# Shaping a minibinder interface, step by step

The target was the ribosomal protein/NADH dehydrogenase domain-containing protein of Tieghemiomyces parasiticus.

Target sequence: MSLPLRVQKVVKNLITGPGAVALPKRVAEIAVQFPKKGGNITAKQFAETIVPRLQFSNPQVHFSVGRLGTGWDEGINVVFDDATQANIPVGDGNLEEVYKNFTEAVAEGPAPST

Starting minibinder: MSEEELAKRAAKVVVEFRRMFDELSEEDQERFDGFAKPVLIPFPKEGAKLSPEERAEVEELIDFFAELAAQ

The two are predicted to dock like this:
């Protein structure tokens, strides 16, 4: 028996599009930190659209969202399995620019990629 | 992976996303109206707030996925 059509559409949405990629095994955690009120909404857009696809494709990675007071820098924070970190600032960038910077940062990491 | 296995994995993502939303402040929850809508309702028009019909649909889908994740 096939799944309900709406469920099939949700699955299709999670397996396609930006974020539907396997992350390098070195990636252990991704924390999205929103700006204070009135800031750029791109971090929100990243958390709403990219993170679910990453979660689907990368169930081993821990994801969190939050705001100031957690010790994280604003933007997208990536923690690697050696506890080093990268921060992808949102700034005035749009979602496409931030996602591109995110993919480059996880591919390179804080250590040499060789 | 079968459709059923994909749907169970999707259900865990939806449940986790709802938990992440529930942990946000009231201010952020208001800013993120329809937090899961790009995933749950494909092709929403722009960043508009959910209509009453869209909201009901989102909640029905979340409930369905929550039951599936509990299996």
């Amino acid at each position: 028996m096939s799944l309900p059509l709406r469920v099939q559409k949700v699955v299709k949405n999670l397996i396609t599009g930006p974020g539907a990629v396997a992350l390098p095994k070195r990636v252990a955690e991704i924390a999205v930190q929103f700006p204070k009120k009135g800031g750029n909404i791109t971090a929100k857009q990243f958390a709403e659209t990219i993170v679910p696809r990453l979660q689907f494709s990368n169930p081993q990675v821990h994801f969190s969202v939050g705001r100031l007071g957690t010790g994280w820098d604003e933007g997208i924070n990536v923690v690697f399995d050696d506890a080093t970190q990268a921060n992808i600032p949102v700034g005035d960038g749009n979602l496409e620019e931030v996602y591109k910077n995110f993919t480059e940062a996880v591919a390179e990491g804080p250590a040499p990629s060789t | 992976m079968s459709e059923e296995e994909l749907a169970k994995r999707a259900a865990k993502v939806v449940v986790e996303f709802r938990r992440m939303f529930d942990e946000l402040s009231e201010e952020d929850q208001e800013r993120f109206d329809g937090f899961a809508k790009p995933v749950l309702i494909p092709f929403p028009k722009e960043g508009a707030k959910l209509s009453p019909e869209e909201r009901a649909e989102v909640e029905e889908l979340i409930d369905f996925f929550a039951e599936l994740a509990a299996q």

The 71-residue binder met the target with three helices. Helix 1 lay along target P52, Q55 and F56, helix 2 ran from target R67 to N13, and helix 3 rested against target R6, V7 and V10.

Nothing was measured at the bench: all structures and binding effects were computed. Each step mutated the incumbent, the best design so far, and was compared with it.

## 1. E27D

E27D left predicted affinity about the same. This helix 2 glutamate had only grazed target R67, and the shorter aspartate grazed target K37, so neither acid seemed to contribute much. The starting design remained the incumbent.

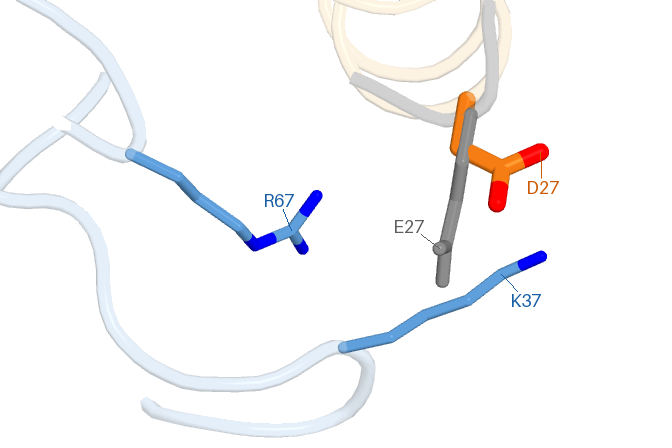
E27D, with the old side chain gray, the new one orange, and target K37 and R67 blue. The close-ups each come from a single predicted structure, whose polar contacts are dashed; the text follows the consensus of the predictions, so the two can differ.

## 2. E57D+E60S

With E57D+E60S, predicted binding was essentially unchanged, and neither mutation was kept. Both helix 3 glutamates had formed salt bridges with target R6. Binder D57 preserved its bridge and added a backbone hydrogen bond, while S60 made no lasting contact. One acid may have been enough for this arginine.

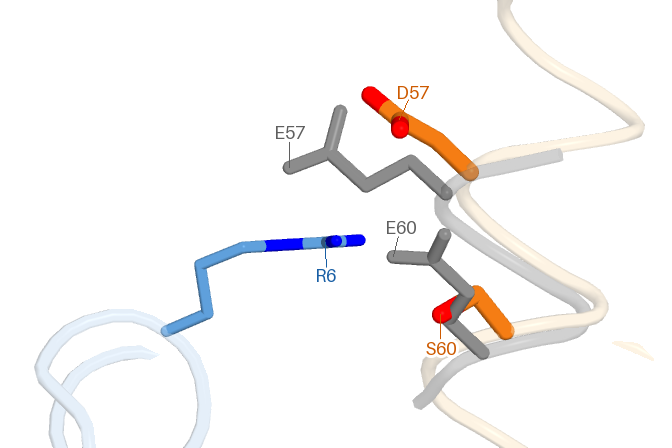
E57D+E60S beside target R6.

## 3. R9F+A10G

Predicted affinity decreased sharply with R9F+A10G, which was discarded. Both original helix 1 residues had rested on target F56, the arginine also hydrogen-bonding to its backbone. The variant could not be placed reliably, so its contacts were unknown. Phenylalanine's side chain cannot donate that bond, and glycine tends to loosen helices; either could have mattered.

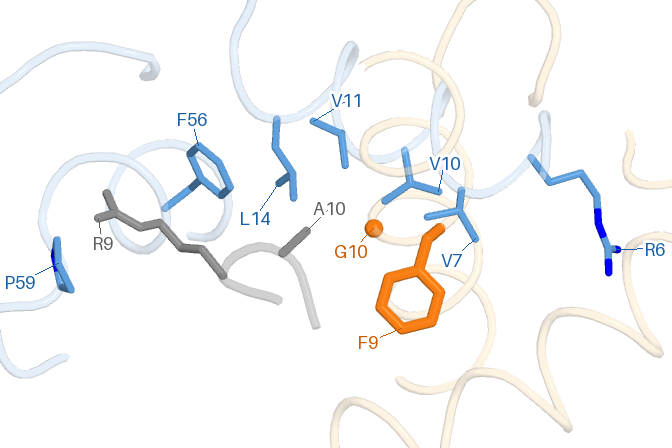
R9F+A10G laid onto the earlier pose, near target V11, L14, F56 and P59.

## 4. F17D+R31F

F17D+R31F made little difference to predicted affinity, and the incumbent stayed. On helix 1, aspartate replaced broad packing around target P52 with a hydrogen bond to target Q55. On helix 2, phenylalanine removed a positive charge beside target R67 and lay against target F34, G38, G39 and R67. A loss and a gain may have cancelled.

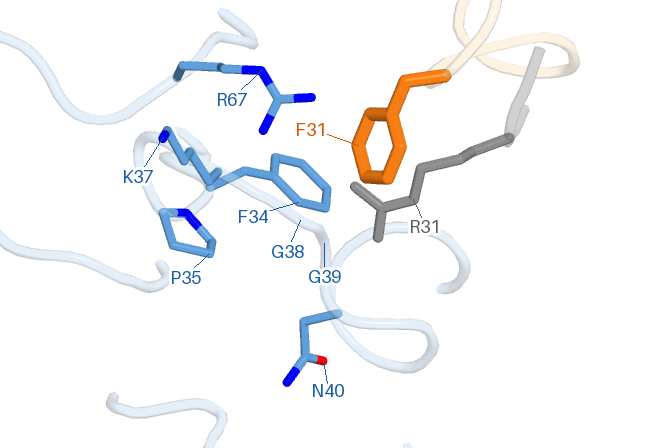
R31F among target F34, G38, G39 and R67.

## 5. A10Q+E57G

Predicted binding was far weaker for A10Q+E57G, and the pair was dropped. The alanine had touched target F56 and the glutamate had paired with target R6, but the variant had no dependable pose. Glutamine may have been too large for the alanine's niche, although glycine also removed an acid and could have destabilized helix 3.

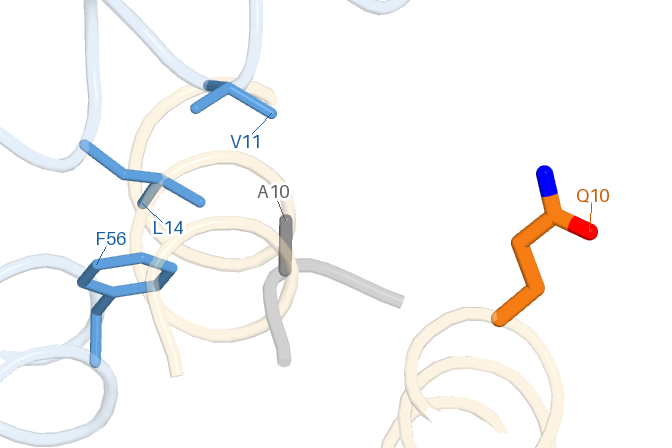
A10Q laid onto the earlier pose, with target V11, L14 and F56.

## 6. R31M+P38E

Predicted affinity increased with R31M+P38E, which became the incumbent. Binder R31 had sat near the similarly charged target R67; methionine instead nestled against target F34, K44 and E48. Binder E38 lost the proline's backbone hydrogen bond to target N13, but stayed against target T49 and formed a salt bridge with target R53. Both mutations plausibly improved the charge match along helix 2, and their effects could not be separated.

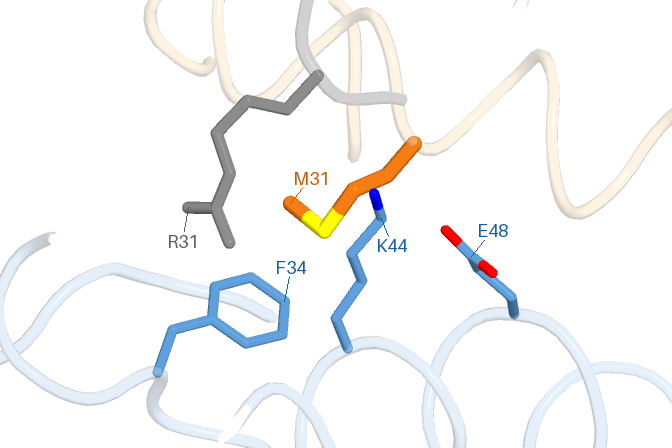
R31M with target F34, K44 and E48, the old binder laid onto the new pose.

## 7. M31E+E38K

M31E+E38K was expected to reduce affinity and was not adopted. Binder E31 exchanged methionine's packing for a salt bridge to target R67 and a backbone hydrogen bond to target K44. Binder K38 recovered the backbone bond to target N13 but could not pair with target R53. The new polar contacts apparently did not repay those losses.

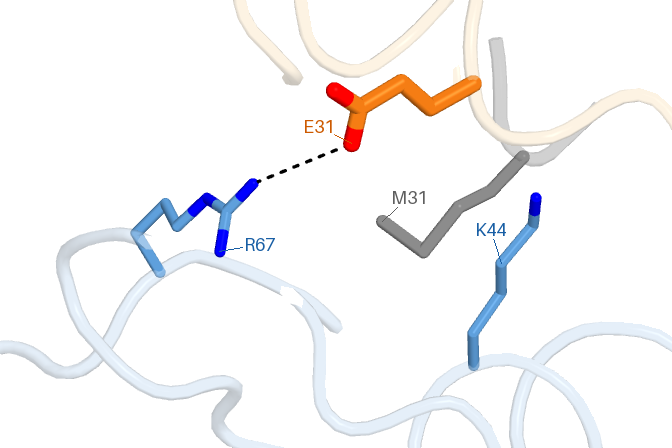
M31E with target K44 and R67, the old binder laid onto the new pose.

## 8. F21L

Predicted binding was stronger with F21L, and it was carried forward. This helix 1 phenylalanine had pressed on target V65, which leucine only brushed. Meanwhile, binder F17 gained contact with target E48, and binder L24 with target G66, while helix 3 lost some packing. The smaller side chain may have let its neighbours settle, but the contacts offered no clear explanation.

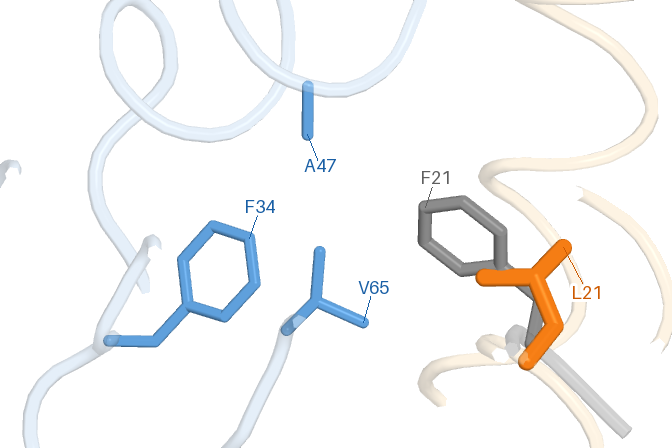
F21L near target F34, A47 and V65.

## 9. A10I+L40M

For A10I+L40M, predicted affinity was much lower, so the incumbent held. Isoleucine reached beyond target F56 to V11 and L14, while methionine kept leucine's contact with target V10. Farther away, binder M31 lost target K44 and E48. Extra bulk at binder position 10 may have disturbed the overall fit despite adding local contacts.

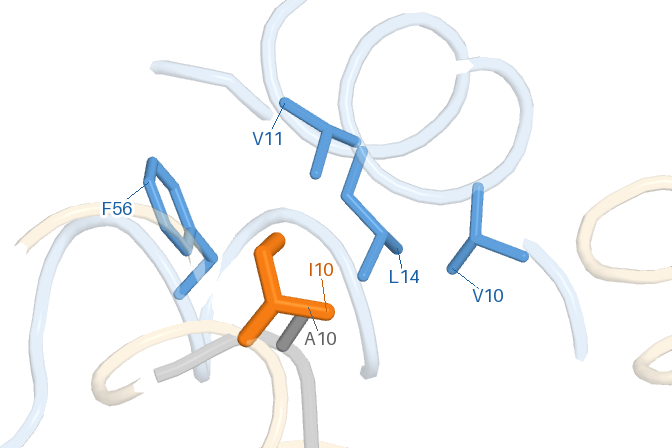
A10I against target V10, V11, L14 and F56.

## 10. E60L+F64Y

Predicted affinity held roughly steady with E60L+F64Y, which was not retained. Leucine gave up the salt bridge to target R6, again suggesting that this acid was dispensable. Tyrosine preserved the aromatic packing against target L3 and V7 and also reached target P4.

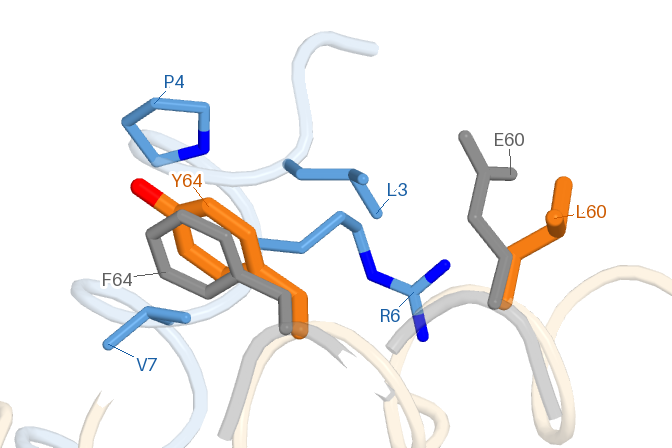
E60L+F64Y beside target L3, P4, R6 and V7.

## 11. M31R+E38S

M31R+E38S gave weaker predicted binding and was set aside. Arginine left methionine's site at target F34, K44 and E48 to lean on target K37, with its charge near target K44 and R67. Serine touched target E48 but lost the bridge to target R53. Repulsion and the missing ion pair were both plausible causes.

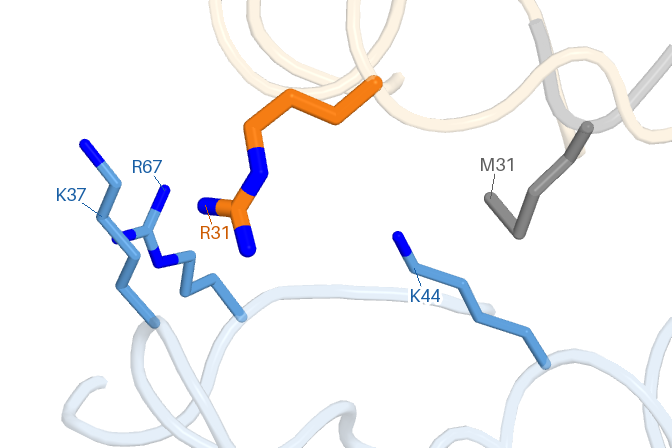
M31R with target K37, K44 and R67, the old binder laid onto the new pose.

## 12. M31R+F64V

Predicted affinity decreased with M31R+F64V, leaving the incumbent in place. Arginine lost methionine's packing and scarcely reached target E48. On helix 3, the smaller valine still met target L3 but no longer V7. Reduced hydrophobic contact at either site could have been responsible.

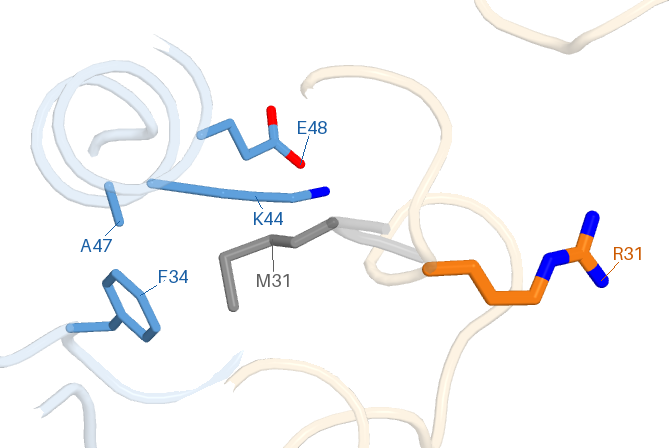
M31R near target F34, K44, A47 and E48.

## 13. V39A+P42F

V39A+P42F was expected to reduce affinity greatly and was rejected. Binder V39 had fitted against target L14 and P52, with a backbone hydrogen bond to target N13; alanine held no stable contact. In the following loop, phenylalanine traded proline's contact with target M1 for packing against target V10 and a backbone bond to N13. The binder shifted, perhaps from losing an anchor, accommodating the ring, or both.

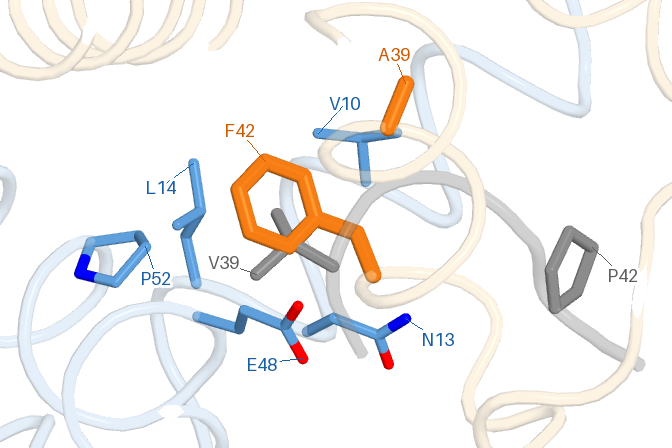
V39A+P42F with target V10, N13, L14 and P52, the old binder laid onto the new pose.

## 14. A7L+V13I

With A7L+V13I, predicted binding was far weaker, and neither mutation was kept. The contacts did not explain this. Leucine, like alanine, merely skimmed target V7 and V11, and isoleucine met target P52, Q55 and F56 as valine had. There may have been little spare room beneath helix 1.

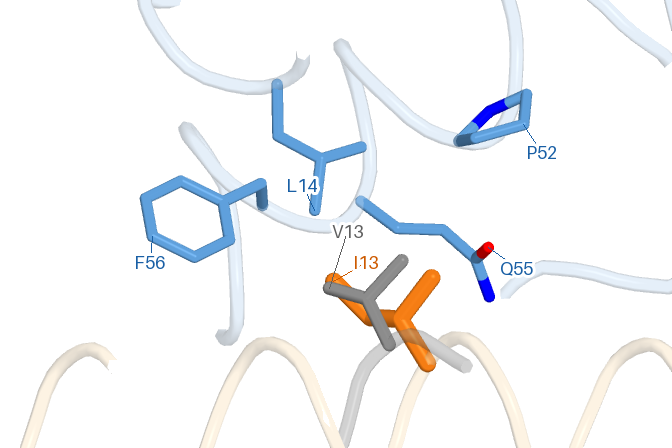
V13I with target L14, P52, Q55 and F56.

## 15. A7N+F43Y

A7N+F43Y left predicted binding comparable, and the incumbent stood. Asparagine settled against target V7, which alanine had hardly reached, while the loop tyrosine lost phenylalanine's faint contact with target M1. Both positions appeared peripheral enough to accept these more polar side chains.

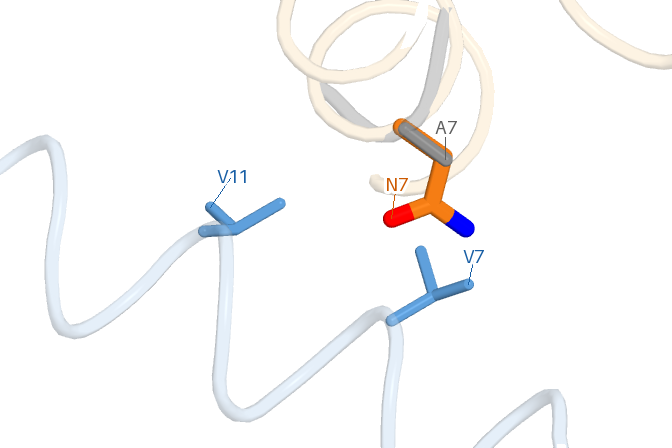
A7N beside target V7 and V11.

## 16. V39R

Predicted affinity was lower with V39R, so valine stayed. Arginine abandoned target L14, P52 and the backbone bond to N13, lying instead against target T49, near the positive R53. This lone mutation suggested that the site suited a compact hydrophobic side chain better than a long, positively charged one.

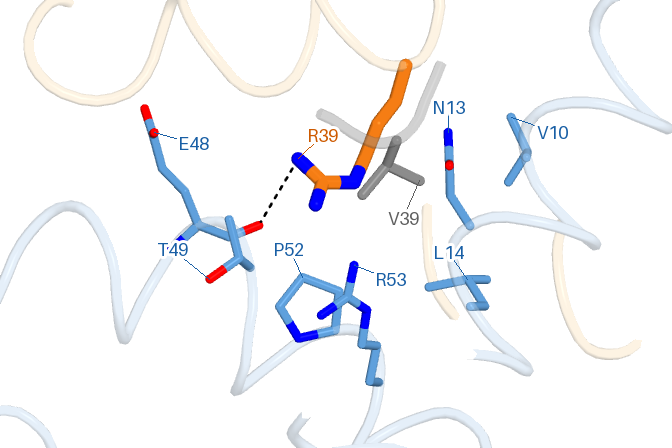
V39R among target N13, L14, T49, P52 and R53.

## 17. L6Q+E16F

L6Q+E16F was expected to enhance affinity and became the incumbent. Glutamine preserved leucine's contacts with target V11 and F56. Binder E16 had only grazed target Q55, whereas phenylalanine covered target Q55, F63 and V65. Elsewhere, binder E27 and D28 gained salt bridges to target R67 and K44, respectively. The ring's cover of a largely hydrophobic patch was the likelier cause, though neither mutation was tried alone.

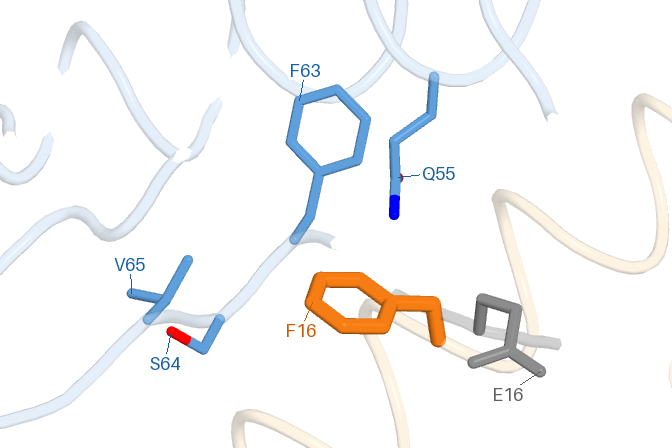
E16F with target Q55, F63, S64 and V65.

## 18. V13Y+M20W

Predicted affinity decreased steeply with V13Y+M20W, which was discarded. Tyrosine retained target P52 and Q55 but lost F56. Tryptophan kept methionine's contact with target V65 and added a hydrogen bond to its backbone. Binder F16, between them on helix 1, lost target Q55 and F63, suggesting that the larger rings crowded it out.

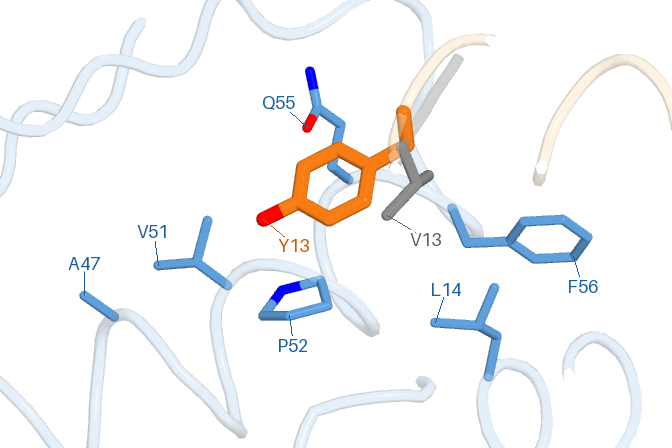
V13Y near target L14, P52, Q55 and F56.

## What this target wants from a binder

The best design came from step 17 and carried L6Q+E16F+F21L+R31M+P38E. Its predicted affinity was far higher than the starting design's, and its interface was modelled with confidence.

Final sequence: MSEEEQAKRAAKVVVFFRRMLDELSEEDQEMFDGFAKEVLIPFPKEGAKLSPEERAEVEELIDFFAELAAQ

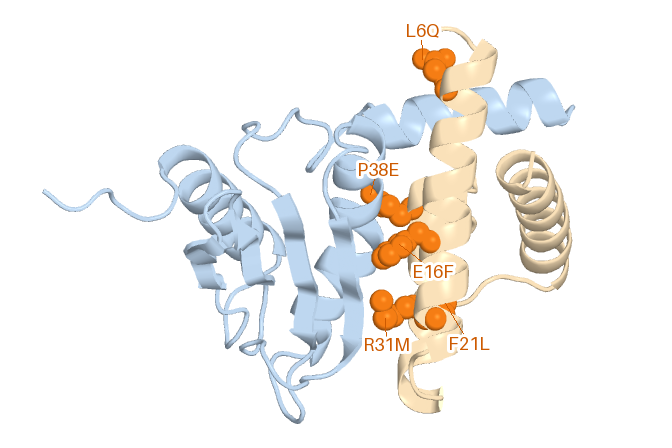
The final complex, with the target pale blue, the binder pale orange and side chains that differ from the start as orange spheres.

On binder helix 1, the predictions favored small A10 and V13 against target F56, with binder R9 bonding to that residue's backbone. They also favored an aromatic ring at binder position 16, over target F63 and V65, and leucine over phenylalanine at 21.

On helix 2, they favored an uncharged, hydrophobic residue at 31 beside target F34, an acid at 38 facing target R53, and valine at 39 against target L14 and P52. On helix 3, an acid at 57 for target R6 and an aromatic at 64 for target L3 and V7 were compatible with good predicted binding, while the acid at 60 seemed optional.

The predictions argued against positive charge at binder positions 31, 38 and 39, replacing A10, enlarging V13 and shrinking V39. Apart from F21L and V39R, these lessons rested on paired mutations, so each position's share remained an inference.